# Shaping a nanobody against a DUF559 domain protein

The target is a DUF559 domain-containing protein from Bacteroidota, and the sequence shown may be just one of its domains.

Target: MQKNCFGCNSCIGYEVLNYSILNFNYPLCINCQSWFKTTAQKATKEALDLYFELRKRGVPAELEKWDGFKTIDIAIVEARINIEIDGMQHSFSPVQARSDLMRTYYSFMKGYYTLRIPNQLVRFHLEETADMITDILSEGARKNKRY

Starting nanobody: DVQLVESGGGLVQAGGSLRLSCAASGFTISHRNMYWGRQAPGKGREWVSGIYAYTGRTAYASSVKGRFTISRDNAKNTLYLQMNNLKPEDTALYYCVKSSGYFDPDKPALNENSYWGQGTQVTVSS

In silico complex, binder last:
């Protein structure tokens, strides 16, 4: 059982840990529980799971980031990458597909790449998905620092 | 199965150098935050150095900063600790650690759910 907050790495007492797991499904200190209630409640379970796995790896991910057009599931501002986690319905709806394309276009015009991740990858291959994203981000960050 | 096999320890005179290695198997070393920890005789475990999965950013305890260098070779799936200008107080059993939790280089913590190797002894004589 983890004793450290997923949000800020603060040590968490047993009672705070038990409350956090029961109510939020993640080990969070009291301060980060406040953040969770005000910011993360809109996020899907898949977005939260991926967000915390990226944070565990040291990725400076931001959850539910407003970009001026719509709310992005997960943004990595320093890498100029947005991550959108899509359900199966996005693949079969022309209206939804057009909306997704416009969101991608807006992000692209702001200088961001959009990674669209199927829900099923996050649900069933969470660690592998986080590993691959972290590899992509690390390679990009390393090359940018050299130039 | 996760395995961490440390090597490279030994007896060295003060001012000398050693390079520790940790061969990892059962996971990809670049996908996890990795630490070196140590335990001196009669003392608790101490965090020494860490390397993040993301970008390979590194951090050091103040007692070793400037003398020790953590690195990894992803092709060999191996973690290293280069220890220079060794002091008698560096005498300890050194452990390779696979982190299972959040790592903040400004607030280093050894997590009870981390996986530890068996360790390699470093002894620094006066």
């Amino acid at each position: 059982m983890q004793k450290n907050c997923f949000g800020c790495n603060s040590c968490i007492g047993y009672e705070v840990l038990n409350y956090s797991i029961l109510n939020f499904n993640y080990p969070l200190c009291i301060n980060c529980q406040s953040w969770f209630k005000t910011t993360a409640q809109k996020a899907t379970k898949e977005a939260l799971d991926l967000y915390f796995e990226l944070r565990k790896r040291g990725v400076p991910a931001e959850l539910e980031k407003w970009d001026g057009f719509k709310t992005i599931d997960i943004a990595i501002v320093e890498a100029r990458i947005n991550i959108e986690i899509d359900g199966m319905q996005h693949s079969f709806s022309p209206v939804q597909a057009r909306s997704d394309l416009m969101r991608t276009y807006y992000s692209f015009m702001k200088g961001y790449y959009t990674l669209r991740i199927p829900n099923q990858l996050v649900r069933f291959h969470l660690e592998e998905t986080a590993d691959m994203i972290t590899d992509i981000l690390s390679e990009g960050a390393r090359k940018n620092k050299r130039y | 199965d996760v395995q961490l096999v440390e090597s490279g320890g030994g007896l060295v005179q003060a001012g000398g150098s050693l390079r520790l290695s940790c061969a990892a198997s059962g996971f990809t070393i670049s996908h996890r935050n990795m630490y070196w920890g140590r335990q001196a005789p009669g003392k608790g475990r101490e965090w020494v150095s860490g390397i993040y999965a993301y970008t390979g950013r590194t951090a050091y305890a103040s007692s070793v900063k400037g003398r020790f260098t953590i690195s990894r070779d992803n092709a060999k799936n191996t973690l290293y600790l280069q220890m220079n200008n060794l002091k008698p107080e560096d005498t300890a059993l050194y452990y390779c650690v696979k982190s299972s939790g959040y790592f903040d280089p400004d607030k280093p913590a050894l997590n009870e759910n981390s996986y530890w190797g068996q360790g390699t002894q470093v002894t620094v004589s006066s």

The site spans the target's stretch from R55 to P60, helical residues including E78 and those from E127 to A141, and an N-terminal patch around N9. Both chains are numbered sequentially, with no antibody scheme.

All structures and binding effects here are computed, not measured. Each mutant is compared with the baseline, the best design so far. Swaps are always in the nanobody.

## 1. Y102V

Y102, in CDR3, rests against the target's C8, N9 and R55. Does Y102V weaken predicted binding?

No, it strengthens it, and this mutant becomes the baseline. V102 still touches target R55 and makes a backbone hydrogen bond to N9, while the nanobody's N111 now meets target N4. The smaller side chain may let the loop settle closer.

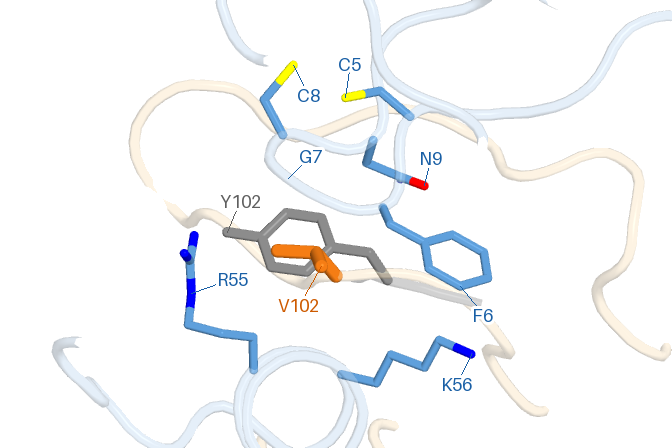
Y102V near target C8, N9 and R55, with the old side chain gray, the new one orange and target residues blue. The close-ups each come from a single predicted structure, whose polar contacts are dashed; some don't hold up in repeat predictions, and the text doesn't count them.

## 2. Y52H

Y52, in CDR2, lies against the target's G58. Is Y52H a predicted gain, a loss or neutral?

A large loss, with no reliable pose for the complex. Glycine leaves the target's backbone exposed, and a broad tyrosine ring probably covers it better than histidine does.

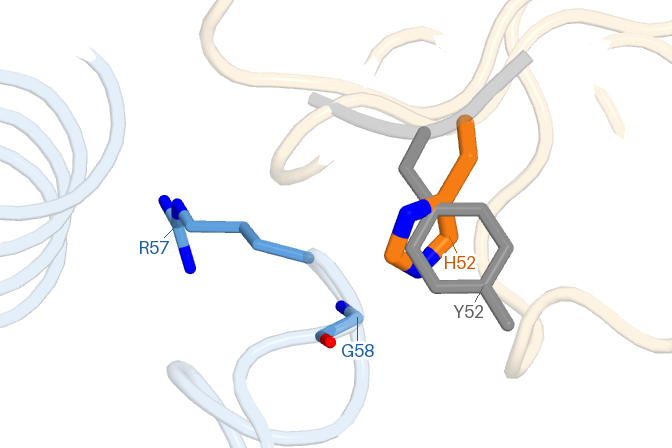
Y52H beside target R57 and G58.

## 3. Y52D

Is Y52D, at the same contact with target G58, tolerated without loss of predicted affinity?

No, affinity is predicted to fall, and the pose is uncertain. Short, charged aspartate seems a poor substitute for a flat ring.

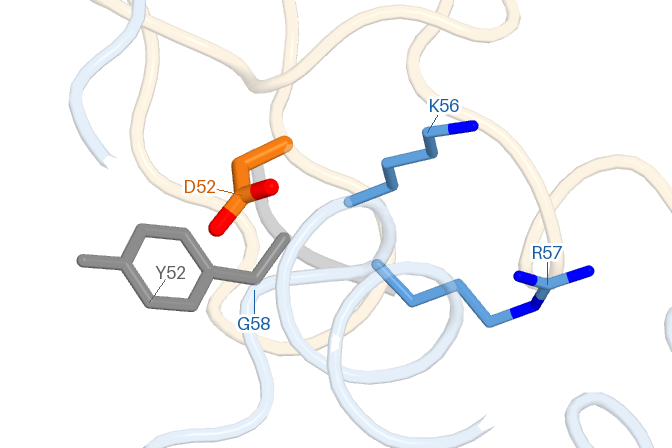
Y52D beside target K56, R57 and G58.

## 4. G101N, V102S and F103Y

In CDR3, G101 grazes the target's N9 and K56, V102 holds N9 and R55, and F103 brushes R55. Is predicted binding better after G101N, V102S and F103Y, or not?

It is far worse, and no dependable pose emerges. Losing glycine's flexibility or valine's nonpolar surface could matter, but the swaps cannot be judged separately.

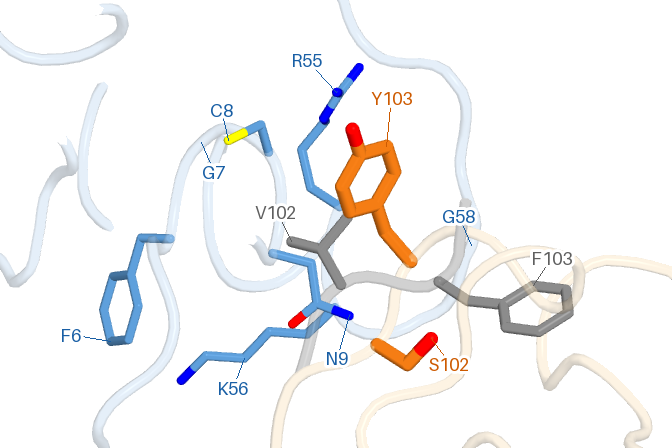
V102S and F103Y near target N9, R55 and K56.

## 5. Y54L

Y54, in CDR2, nestles against the target's G58, V59, P60 and L137, hydrogen-bonds to E78, and pairs backbones with R57. Is the Y54L mutant expected to bind worse than the baseline?

Yes, much worse, with no trustworthy pose. Leucine is nonpolar but lacks both the ring and the hydroxyl, which probably suit this mixed patch of nonpolar and acidic residues.

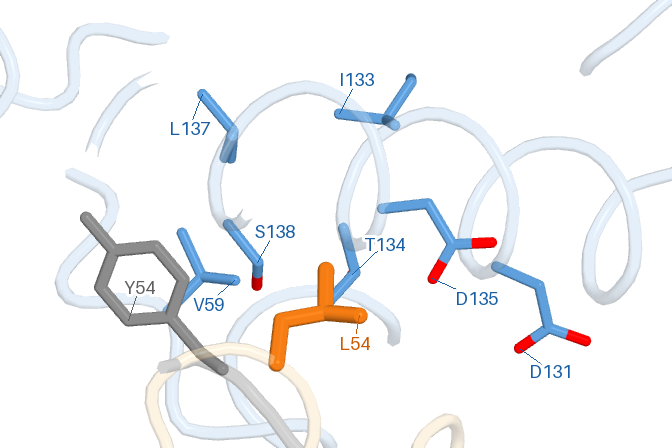
Y54L, laid onto the earlier pose, near target V59, T134, L137 and S138.

## 6. A109Y

A109, in CDR3, makes a backbone hydrogen bond to the target's N9. Does A109Y count as a gain, a loss or neutral for modelled binding?

A loss, and the complex cannot be placed with confidence. A bulky ring may crowd the close approach that the backbone bond needs.

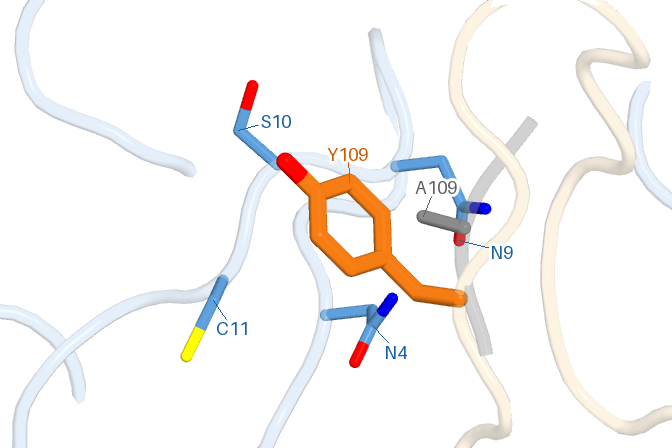
A109Y near target N4, N9, S10 and C11.

## 7. A53V

A53, in CDR2, sits against the target's R57, and their backbones share a hydrogen bond. Does predicted affinity survive A53V?

No, it drops sharply, leaving the pose unresolved. There may be too little room for a branched side chain where the backbones meet.

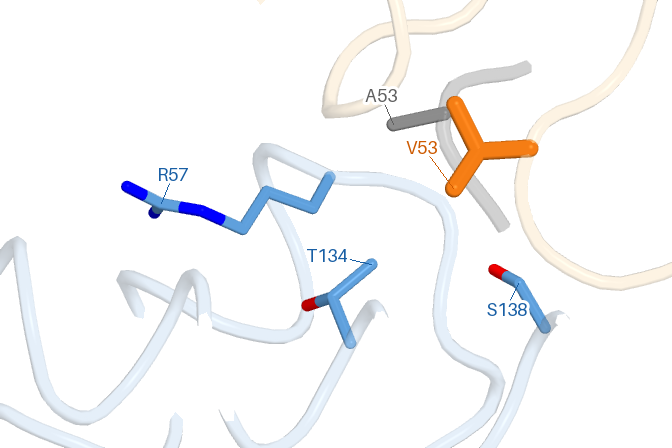
A53V near target R57, T134 and S138.

## 8. R32Y, V102Y and P108F

R32, in CDR1, forms salt bridges with the target's E127 and D131, despite lying near its positive R57. V102 holds target N9 and R55, while P108 has no lasting contact. Do R32Y, V102Y and P108F improve predicted binding?

No, it is far worse, with no convincing pose. The mutant gives up the salt-bridging arginine and undoes the helpful valine swap. Either could contribute, as could losing proline's rigidity.

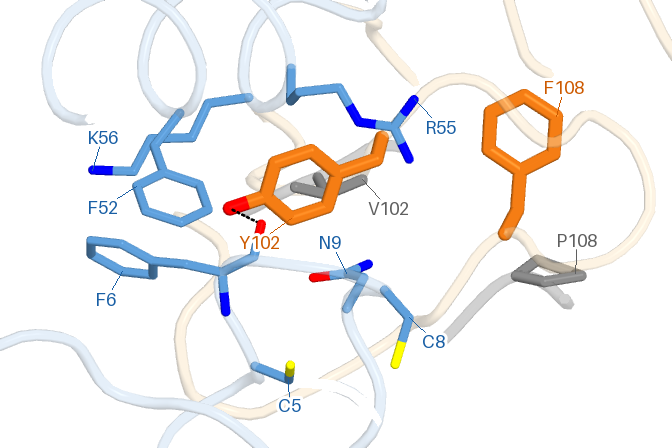
V102Y and P108F near target C8, N9, F52 and R55.

## 9. F103Q

F103, in CDR3, only skims the target's R55. Is F103Q predicted to bind worse than the baseline?

Yes, and its pose is uncertain. So faint a contact does not explain the loss, though a nonpolar residue here might support the loop's shape.

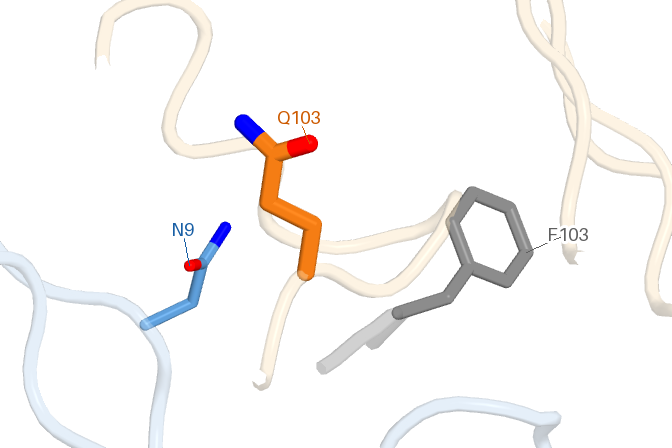
F103Q, laid onto the earlier pose, near target N9.

## 10. T55R

T55, in CDR2, makes a backbone hydrogen bond to the target's S138. Where does T55R fall in predicted binding: gain, loss or neutral?

It is a gain, and joins V102 in the baseline. The new arginine keeps that bond, lies along target S138 and A141, and forms a salt bridge with E78. Its length and charge likely let it reach an acid that threonine cannot.

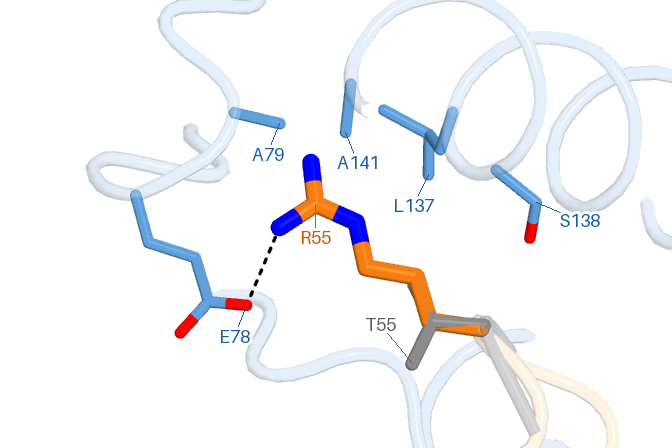
T55R among target E78, A79, L137, S138 and A141.

## 11. Y52F, Y54H and G101S

Y52 covers the target's G58, Y54 spans G58 to P60 and L137 while bonding to R57 and E78, and G101 grazes N9 and K56. Are Y52F, Y54H and G101S tolerated together?

No, predicted affinity falls steeply and no reliable pose remains. Keeping rings at 52 and 54 is not enough in this combination. The lost hydroxyls or the lost glycine might be responsible.

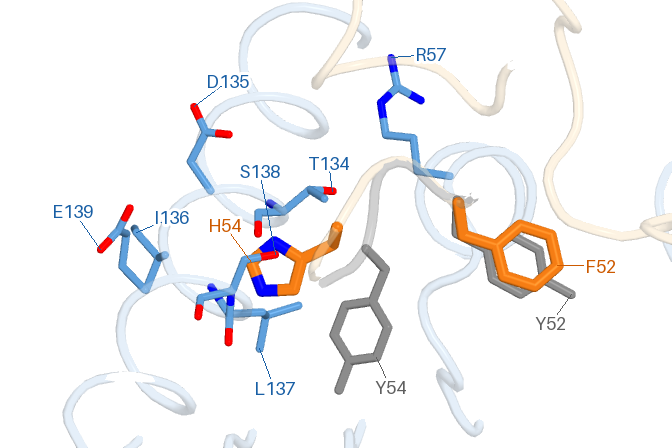
Y54H and Y52F, laid onto the earlier pose, near target R57, T134, L137 and S138.

## 12. N113R

N113, in CDR3, has no stable contact with the target. Is modelled binding better after N113R, or not?

It is worse. The arginine finds no steady partner either. The nanobody's V102 picks up contact with target K56, but N111 loses a hydrogen bond to target N9, suggesting an unhelpful shift in the loop.

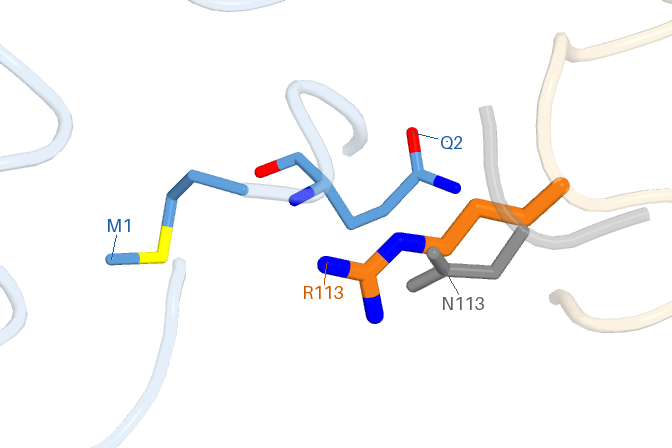
N113R near target M1 and Q2.

## 13. Y52H

Y52 still rests on the target's G58 in the baseline carrying T55R. Does Y52H weaken predicted binding in this setting?

Yes, though less severely than before. This time histidine is modelled against target G58, so the likely shortfall is that its smaller, more polar ring makes a poorer cover.

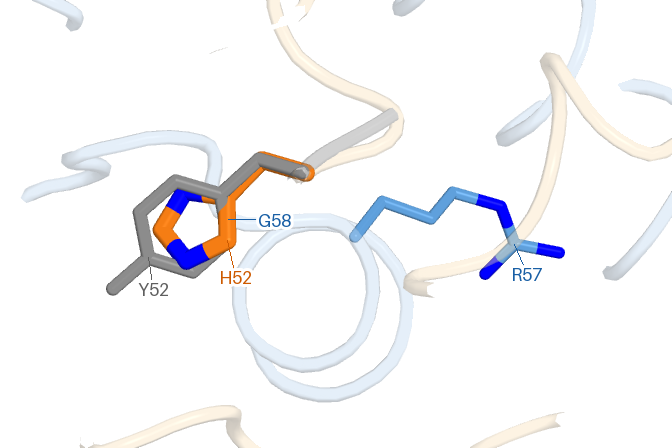
Y52H beside target R57 and G58.

## 14. S30R, S100E and F103M

S30 in CDR1 and F103 in CDR3 have no steady target contact in this baseline, and S100 just brushes the target's K56. Do S30R, S100E and F103M add up to a predicted gain, a loss or no change?

A gain, and all three enter the baseline. R30 forms a salt bridge with target D135, E100 still only brushes K56, and M103 makes no lasting contact. The new charge pair is a plausible reason, but no mutant tests it alone.

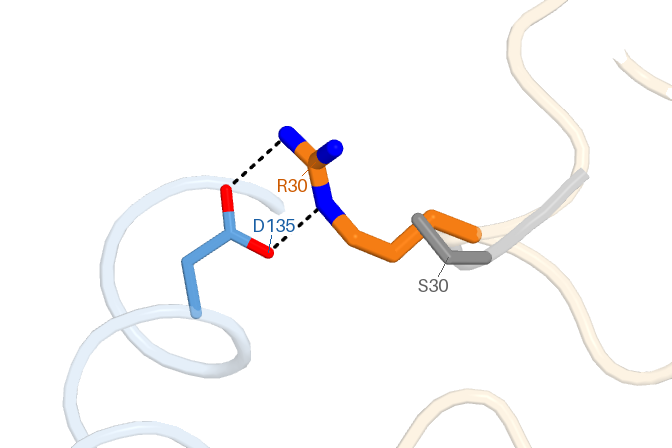
S30R beside target D135.

## 15. R55S, R57N and V102D

The nanobody's CDR2 arginines, R55 and R57, both form salt bridges with target E78, and the former also engages L137, S138 and A141. V102 holds the target's N9 and R55. Can R55S, R57N and V102D be made without losing predicted affinity?

No, the predicted loss is large. S55 and N57 lose steady contact, and D102 only grazes valine's partners. The nanobody's R32 gains contact with target R57 but loses its bridge to D131, and Y52 leaves G58. Removing the charges around target E78 probably hurts, though the blame cannot be divided.

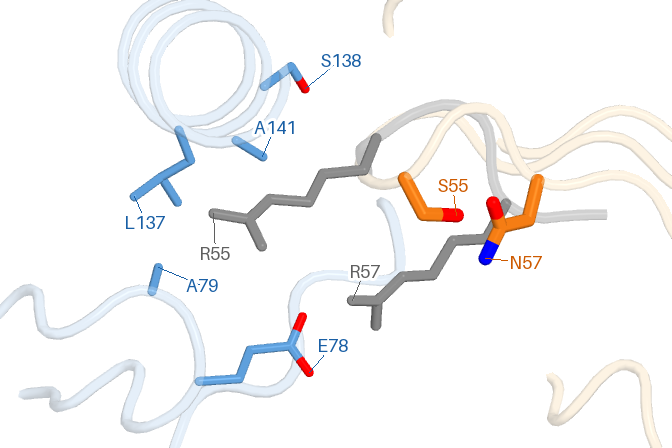
R55S and R57N near target E78, L137, S138 and A141.

## 16. N111S

N111, in CDR3, touches the target's N4 and hydrogen-bonds to N9. Does N111S improve predicted binding?

No, it worsens it. Serine only skims target N4 and loses the bond to N9, probably because it is too short to replace asparagine's amide.

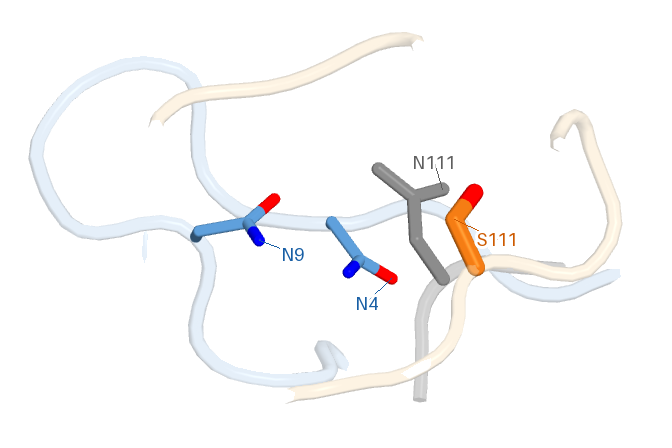
N111S near target N4 and N9.

## Which design comes out best?

The best design is mutant 14, which carries S30R, T55R, S100E, Y102V and F103M. It is predicted to bind far better than the start, with a confidently modelled interface.

Final nanobody: DVQLVESGGGLVQAGGSLRLSCAASGFTIRHRNMYWGRQAPGKGREWVSGIYAYRGRTAYASSVKGRFTISRDNAKNTLYLQMNNLKPEDTALYYCVKSEGVMDPDKPALNENSYWGQGTQVTVSS

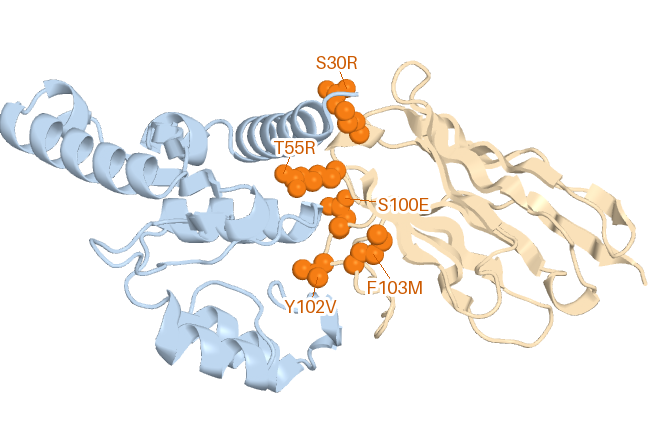
The final complex, with the target pale blue, the nanobody pale orange and side chains that differ from the start as orange spheres.

## What does this target want from a binder?

The predictions favor positive side chains facing the target's acids: nanobody arginines at 55 and 57 for E78, at 32 for E127 and D131, and at 30 for D135. Only the arginine at 55 is shown to help on its own. In CDR1, H31 adds hydrogen bonds to target D131 and D135, and N33 bonds to the backbone of K56.

Against the target's stretch from R57 to P60, they favor tyrosines at nanobody positions 52 and 54 with a small alanine between them. Around target N9, they favor compact valine at 102, alanine at 109 and asparagine's amide at 111.

They argue against replacing either of those tyrosines, adding bulk at 53 or 109, putting glutamine at 103, shortening 111, or adding arginine at 113, where it finds no partner.